Designing a minibinder against CbpM

The target is the chaperone modulator CbpM from Riemerella columbina.

Target sequence: MKDRISAQECVQLYQIDLHFIEALEDSGLIQPLVEDNIKYIIYEDLSALERFANWHYDLEINMAGLEVIHHLLQKIESLQTQNHRLRVGFTDVAL

Starting binder: RRRRRRRMREALQSLSIDAFVIALELLVALFRGDMDATDDYLEQLVEMGIDEEELVYIIAGIFQEISPEEIAGMSPEEAYEFARRKQ

All structures and binding effects here are model predictions, not experimental findings.

1. In the starting binder, our first incumbent, Leu26 rests on target Leu72, and Val46 on target Leu86 and Phe90. Is L26T with V46L a better, worse or equivalent binder? Prediction: better. Thr26 only grazes Leu72, while Leu46 now meets target Ile76, a hydrophobic pairing that may help, though neither change is tested alone. This mutant becomes the incumbent.

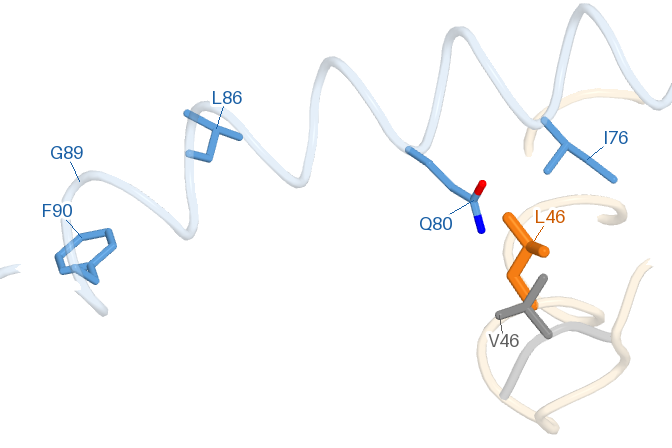
V46L near target Ile76, Leu86 and Phe90, with the old side chain gray, the new one orange and target residues blue. Here and below, any dashes link polar atoms that lie close in one sampled model; some don't hold up in repeat predictions, and the text doesn't count them.

2. Binder Arg4 forms a salt bridge with target Asp58, Phe63 lies against target Ala64, Gly65 and Val68, and Gln64 hydrogen-bonds to target Leu59's backbone. Would you order R4H, F63Y and Q64F over the incumbent? Prediction: no, binding drops sharply. No reliable pose emerges, so contacts cannot explain the loss. The incumbent stays.

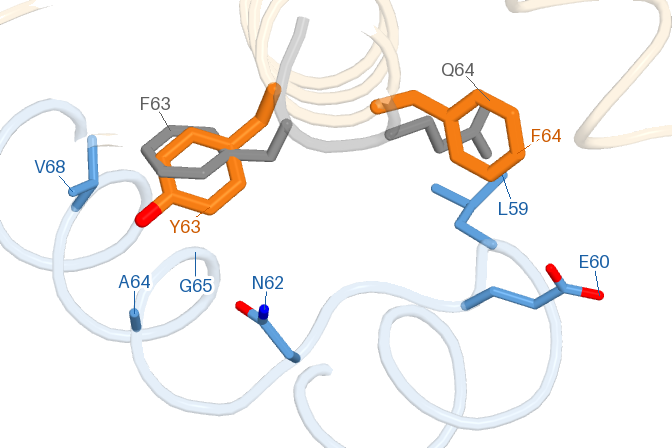
F63Y and Q64F with target Leu59, Ala64, Gly65 and Val68.

3. Binder Leu27 brushes target Val68 and Leu72, and Gln64 has its backbone hydrogen bond. Should L27W with Q64Y keep, gain or lose binding? Prediction: likely to lose a great deal. Again the complex cannot be placed with confidence. Two bulky aromatics may be more than this surface accommodates.

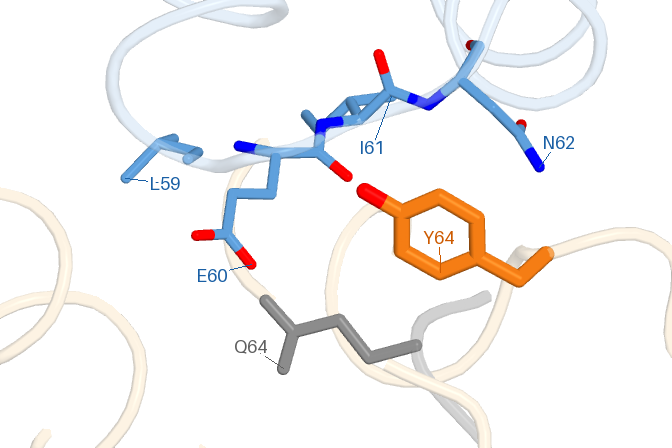
Q64Y laid onto the earlier design's pose, beside target Leu59 through Asn62.

4. On the binder's third helix, Thr38 touches target Lys75 and Glu43 just reaches target Leu79. What do T38D and E43L do to target engagement? Prediction: probably much weaker engagement. Asp38 forms a salt bridge with Lys75 and Leu43 settles against Leu79. Both look favorable, so the contacts leave this result unexplained.

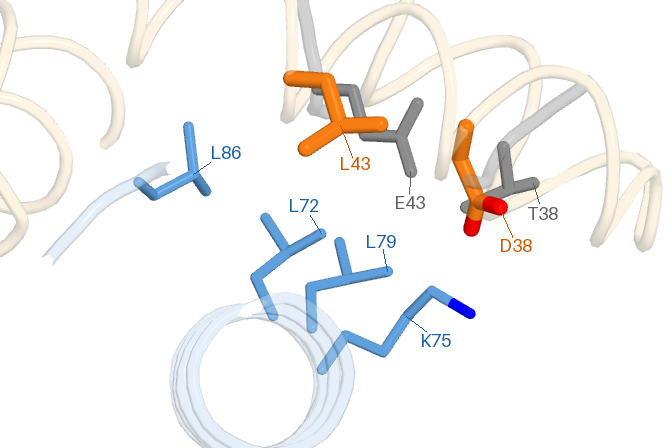
T38D and E43L with target Lys75 and Leu79.

5. Binder Arg1 leans on target Asp58, and Asp39 pairs with target Lys75. Is R1H with D39E better, worse or equivalent? Prediction: a worse binder. His1 hardly reaches Asp58. Glu39 keeps the salt bridge, but binder Thr38 loses Lys75, perhaps because the longer acid repositions the lysine.

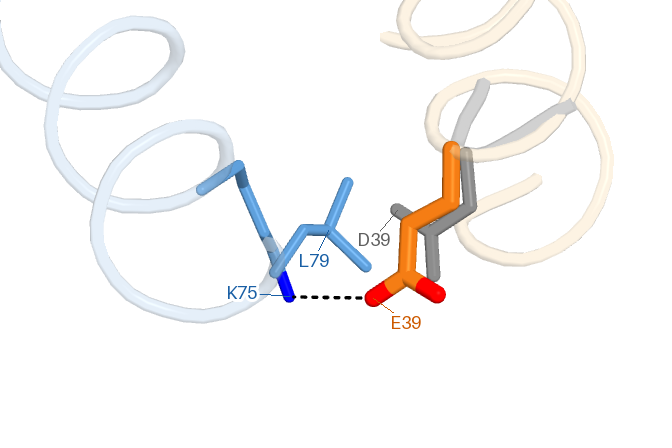
D39E with target Lys75 and Leu79.

6. Binder Met8 contacts target Leu59, while Val56, on the fourth helix, sits against target Trp55 and Ile69. Does M8F with V56A bind better or worse than the incumbent? Prediction: far worse. Phe8 keeps Leu59, Ala56 touches Trp55 and target Leu73, and the pose shifts, separating binder Tyr57 from Leu59. Alanine may be too small to hold the helix in place.

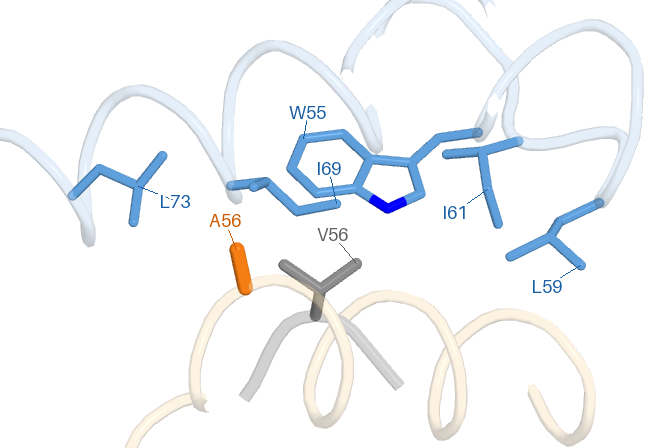
V56A with target Trp55, Ile69 and Leu73.

7. In the binder's opening loop, Arg4 and Arg5 form salt bridges with target Asp58 and Glu60. On its second helix, Leu30 contacts target Val68 and His71. Will R4Y, R5G and L30S keep, gain or lose binding? Prediction: likely to gain. Both bridges go, as does binder Gln64's hydrogen bond. Tyr4 rests on Asp58, Gly5 has no lasting contact, and Ser30 skims the surface. Meanwhile, binder Thr26 and Leu27 close onto target Leu72 and Val68, suggesting that a smaller residue at 30 lets the helix sit more snugly. This mutant is the new incumbent.

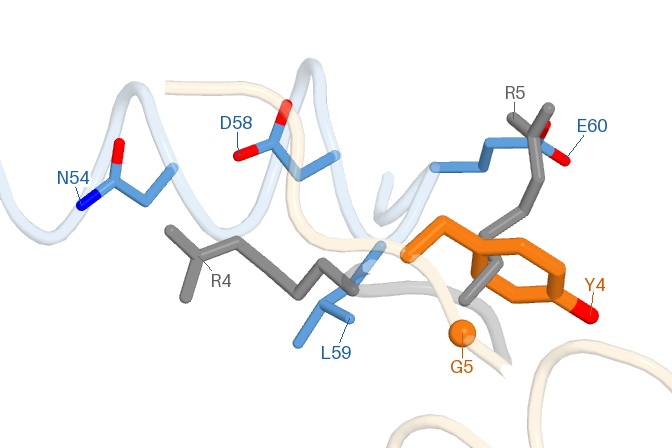
R4Y and R5G with target Asp58, Leu59 and Glu60.

8. Binder Leu42 nestles among target Lys75, Ile76 and Leu79, and Ile59 touches target Ile69. How do L42K and I59L affect engagement? Prediction: probably far weaker, with no dependable pose. A lysine on a hydrophobic patch, next to the target's own positive charge, is a plausible cause.

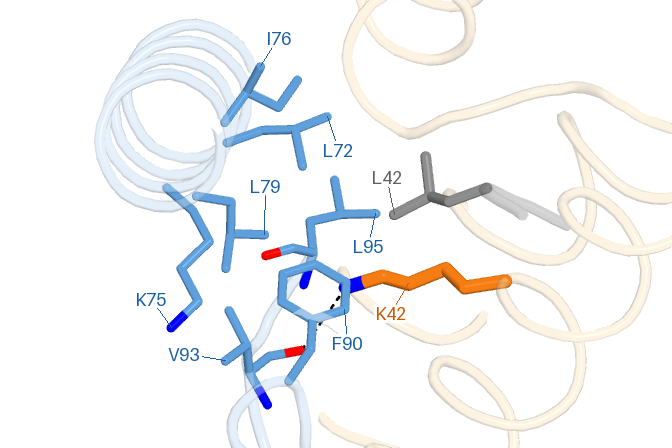
L42K with target Lys75, Ile76 and Leu79.

9. Binder Arg2 touches target Asp58, Gly5 has no regular partner, and Leu27 meets target Val68. Do R2N, G5M and L27V make a better, worse or equivalent binder? Prediction: much worse. Asn2 lets go, Met5 grazes Asp58 and target Leu59, and Val27 keeps Val68. Binder Thr38, Leu42 and Phe63 each lose a contact, hinting at a broadly looser fit.

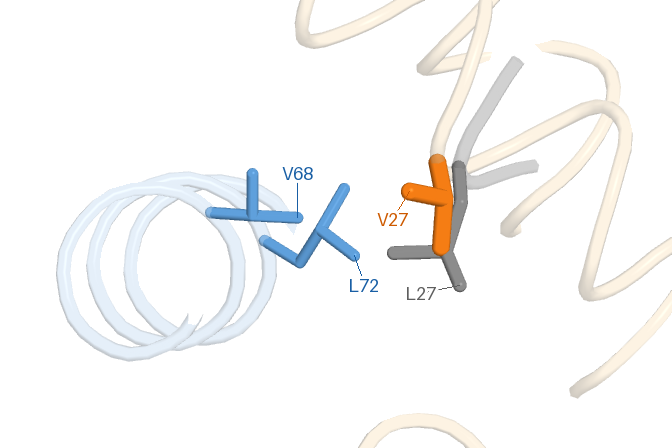
L27V with target Val68 and Leu72.

10. Binder Arg1 brushes target Asn54 and Asp58, Glu43 touches target Leu79, and Ala60 fits against target Leu59 and Ile61. Is R1E, E43D and A60M worth ordering? Prediction: no, binding falls steeply. Glu1 disengages and Asp43 scarcely reaches Leu79. Met60 adds target Trp55, but binder Leu27, Thr38 and Leu46 lose contacts, so its bulk may wedge the surfaces apart.

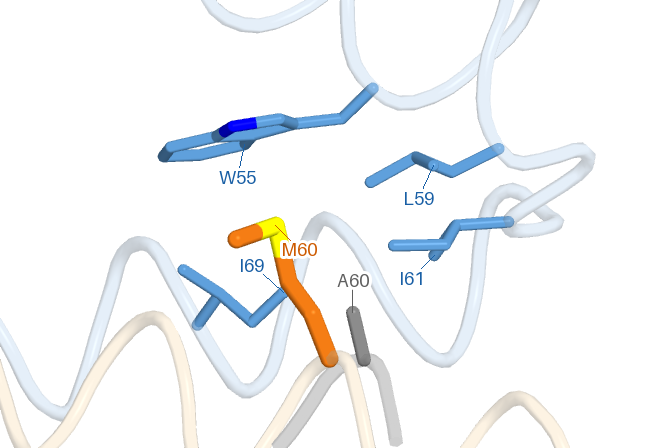
A60M with target Trp55, Leu59 and Ile61.

11. Binder Arg3 has no steady partner, Tyr4 rests on target Asp58, and Phe31 on target Val68. Should we expect R3I, Y4F and F31V to keep, gain or lose binding? Prediction: likely a large loss. Ile3 stays free, Phe4 and Val31 make only glancing contacts, and binder Leu27 leaves Val68. Thinner coverage of that valine may contribute.

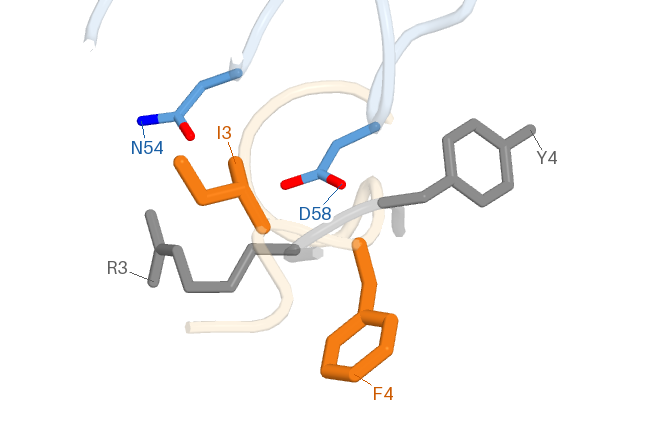
Y4F and R3I with target Asn54 and Asp58.

12. Binder Gly5 makes no lasting contact, and Ser30 skims target Val68, His71 and Leu72. What follows for engagement from G5M with S30L? Prediction: probably weaker. Met5 reaches target Leu59, and Leu30 meets Val68 and Leu72, yet binder Leu27 loses Val68. The restored leucine seems to displace its neighbor.

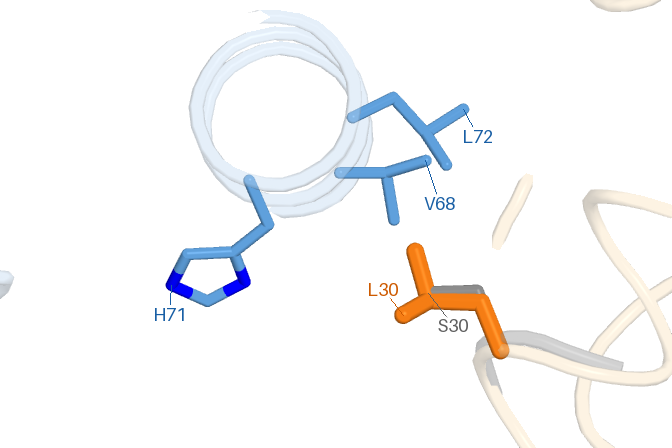
S30L with target Val68, His71 and Leu72.

13. Binder Arg2 contacts target Asp58, and Leu27 contacts target Val68. Glu52 lies on target Leu73 and Ile76, near the like-charged Glu77. Is R2K, L27F and E52I better, worse or equivalent? Prediction: far worse. Without a trustworthy pose the cause is unclear, though the earlier aromatic at 27 also accompanies an unresolved complex.

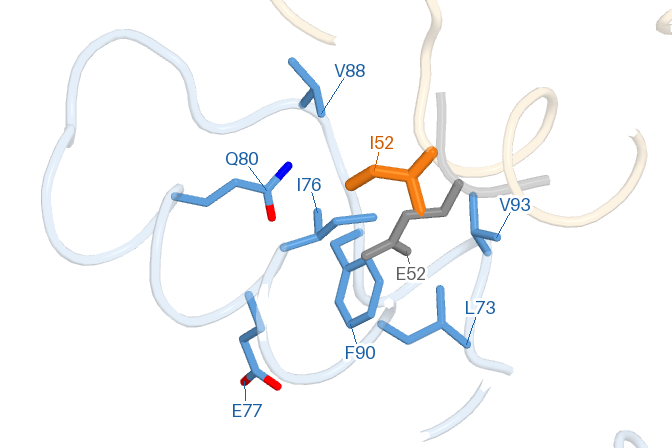
E52I with target Leu73, Ile76 and Glu77.

14. Along the binder's third helix, Met35 touches target His71 and Lys75, Glu43 touches target Leu79, and Leu46 touches target Ile76. Does M35I, E43V and L46F bind better or worse? Prediction: neither, it is about the same. Ile35 only brushes Lys75, while Val43 and Phe46 have no steady contacts. The original contacts appear dispensable, at least in this combination. The incumbent stays.

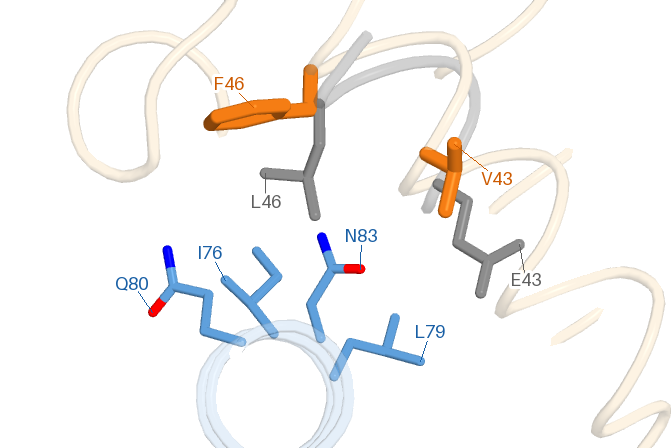
L46F and E43V with target Ile76, Leu79 and Gln80.

15. Binder Ser30 lightly touches the target around His71, and Ile59 meets target Ile69. Is S30L with I59V expected to keep, gain or lose binding? Prediction: likely to lose. Leu30 contacts His71 and Val59 retains Ile69, but binder Thr26 and Leu27 come away from target Leu72 and Val68. Leucine at 30 again appears to prop the helix off the surface.

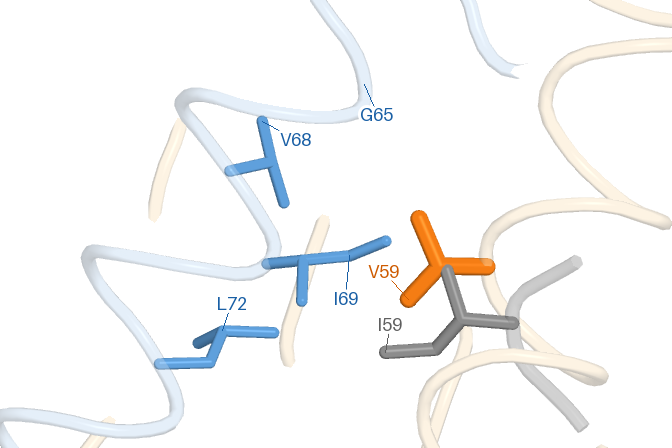
I59V with target Val68, Ile69 and Leu72.

16. Binder Glu52 rests on target Leu73 and Ile76, while Phe63 spans target Ile61, Gly65, Val68 and Ile69. What do E52H and F63T mean for engagement? Prediction: probably much weaker. His52 keeps both partners, but Thr63 manages only a slight touch on Ile61. Leaving that hydrophobic patch unfilled is the likelier cost.

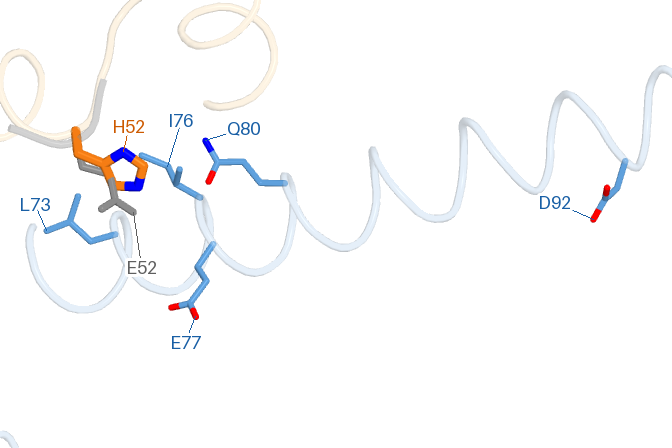
E52H with target Leu73, Ile76 and Glu77.

17. Binder Arg2 leans on target Asp58, Arg3 is free, and Phe63 covers the patch around target Gly65. Do R2W, R3S and F63W give a better, worse or equivalent binder? Prediction: much worse. Trp2 grazes Asp58 and Ser3 stays free. Trp63 hydrogen-bonds to target Asn62 and touches Ala64, Gly65 and Val68, but gives up Ile61 and Ile69. The larger ring may not seat as deeply.

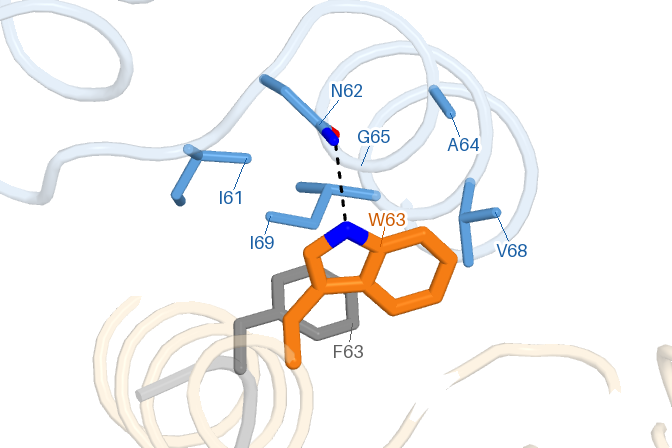
F63W with target Ile61, Asn62, Val68 and Ile69.

18. Binder Arg2 contacts target Asp58, and Leu46 contacts target Ile76. Would you order R2S with L46V over the incumbent? Prediction: no, binding drops. Ser2 hardly reaches Asp58, while Val46 keeps Ile76 and adds target Gln80. Losing a positive charge near the aspartate could matter, but the two effects cannot be separated.

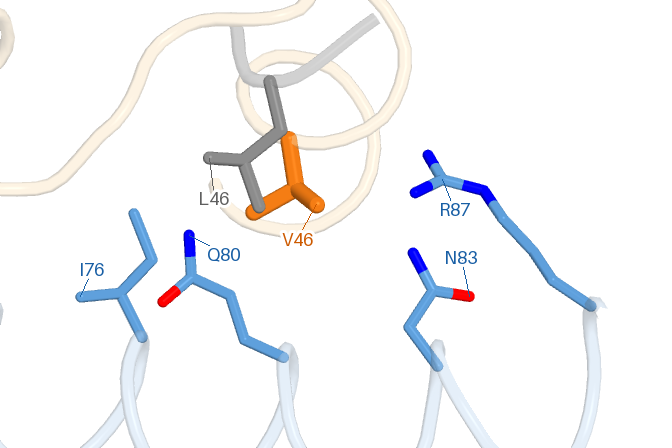
L46V with target Ile76 and Gln80.

19. Binder Phe31 sits on target Val68, Leu42 on target Lys75, Ile76 and Leu79, and Ala60 on target Leu59 and Ile61. Will F31M, L42F and A60V keep, gain or lose binding? Prediction: likely to lose heavily. Met31 holds Val68, Phe42 trades Leu79 for target Leu72, and Val60 loses Leu59. Binder Leu27, Thr38 and Asp39 also shed contacts, suggesting that added bulk disturbs a close fit.

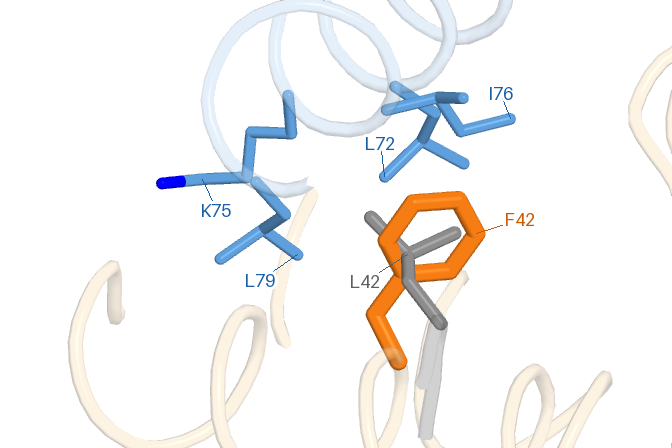
L42F with target Leu72, Lys75, Ile76 and Leu79.

The best design is mutant 7, which carries L26T, V46L, R4Y, R5G and L30S and is predicted to bind far better than the start, with a confidently modelled interface.

Final binder: RRRYGRRMREALQSLSIDAFVIALETLVASFRGDMDATDDYLEQLLEMGIDEEELVYIIAGIFQEISPEEIAGMSPEEAYEFARRKQ

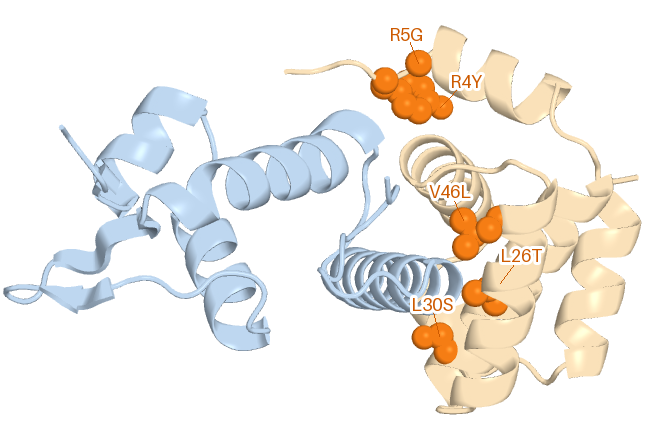
The final complex, with the target pale blue, the binder pale orange and side chains that differ from the start as orange spheres.

What does CbpM want from a binder? Every mutant combines changes, so preferences at single positions are inferences. The predictions favor well-fitted hydrophobic side chains across the target's helical face: binder Phe63 over target Ile61, Gly65, Val68 and Ile69; Leu27 and Phe31 on target Val68; and Leu42 against target Lys75, Ile76 and Leu79. On the binder's fourth helix, Val56 covers target Trp55 and Leu73, Ile59 meets target Ile69, and a small Ala60 suits target Leu59 and Ile61.

Small polar residues at binder positions 26 and 30 go with the best predicted fit. Around the edges, the predictions favor keeping binder Asp39 paired with target Lys75, and Arg2 and Tyr4 beside target Asp58. Binder positions 35, 43 and 46 tolerate some variation.

The predictions argue against aromatics at binder position 27, leucine at 30, lysine or phenylalanine at 42, larger residues at 60, and tyrosine, threonine or tryptophan at 63. An extra salt bridge or hydrogen bond is a poor guide here, since several mutants gain one and are still predicted to bind worse.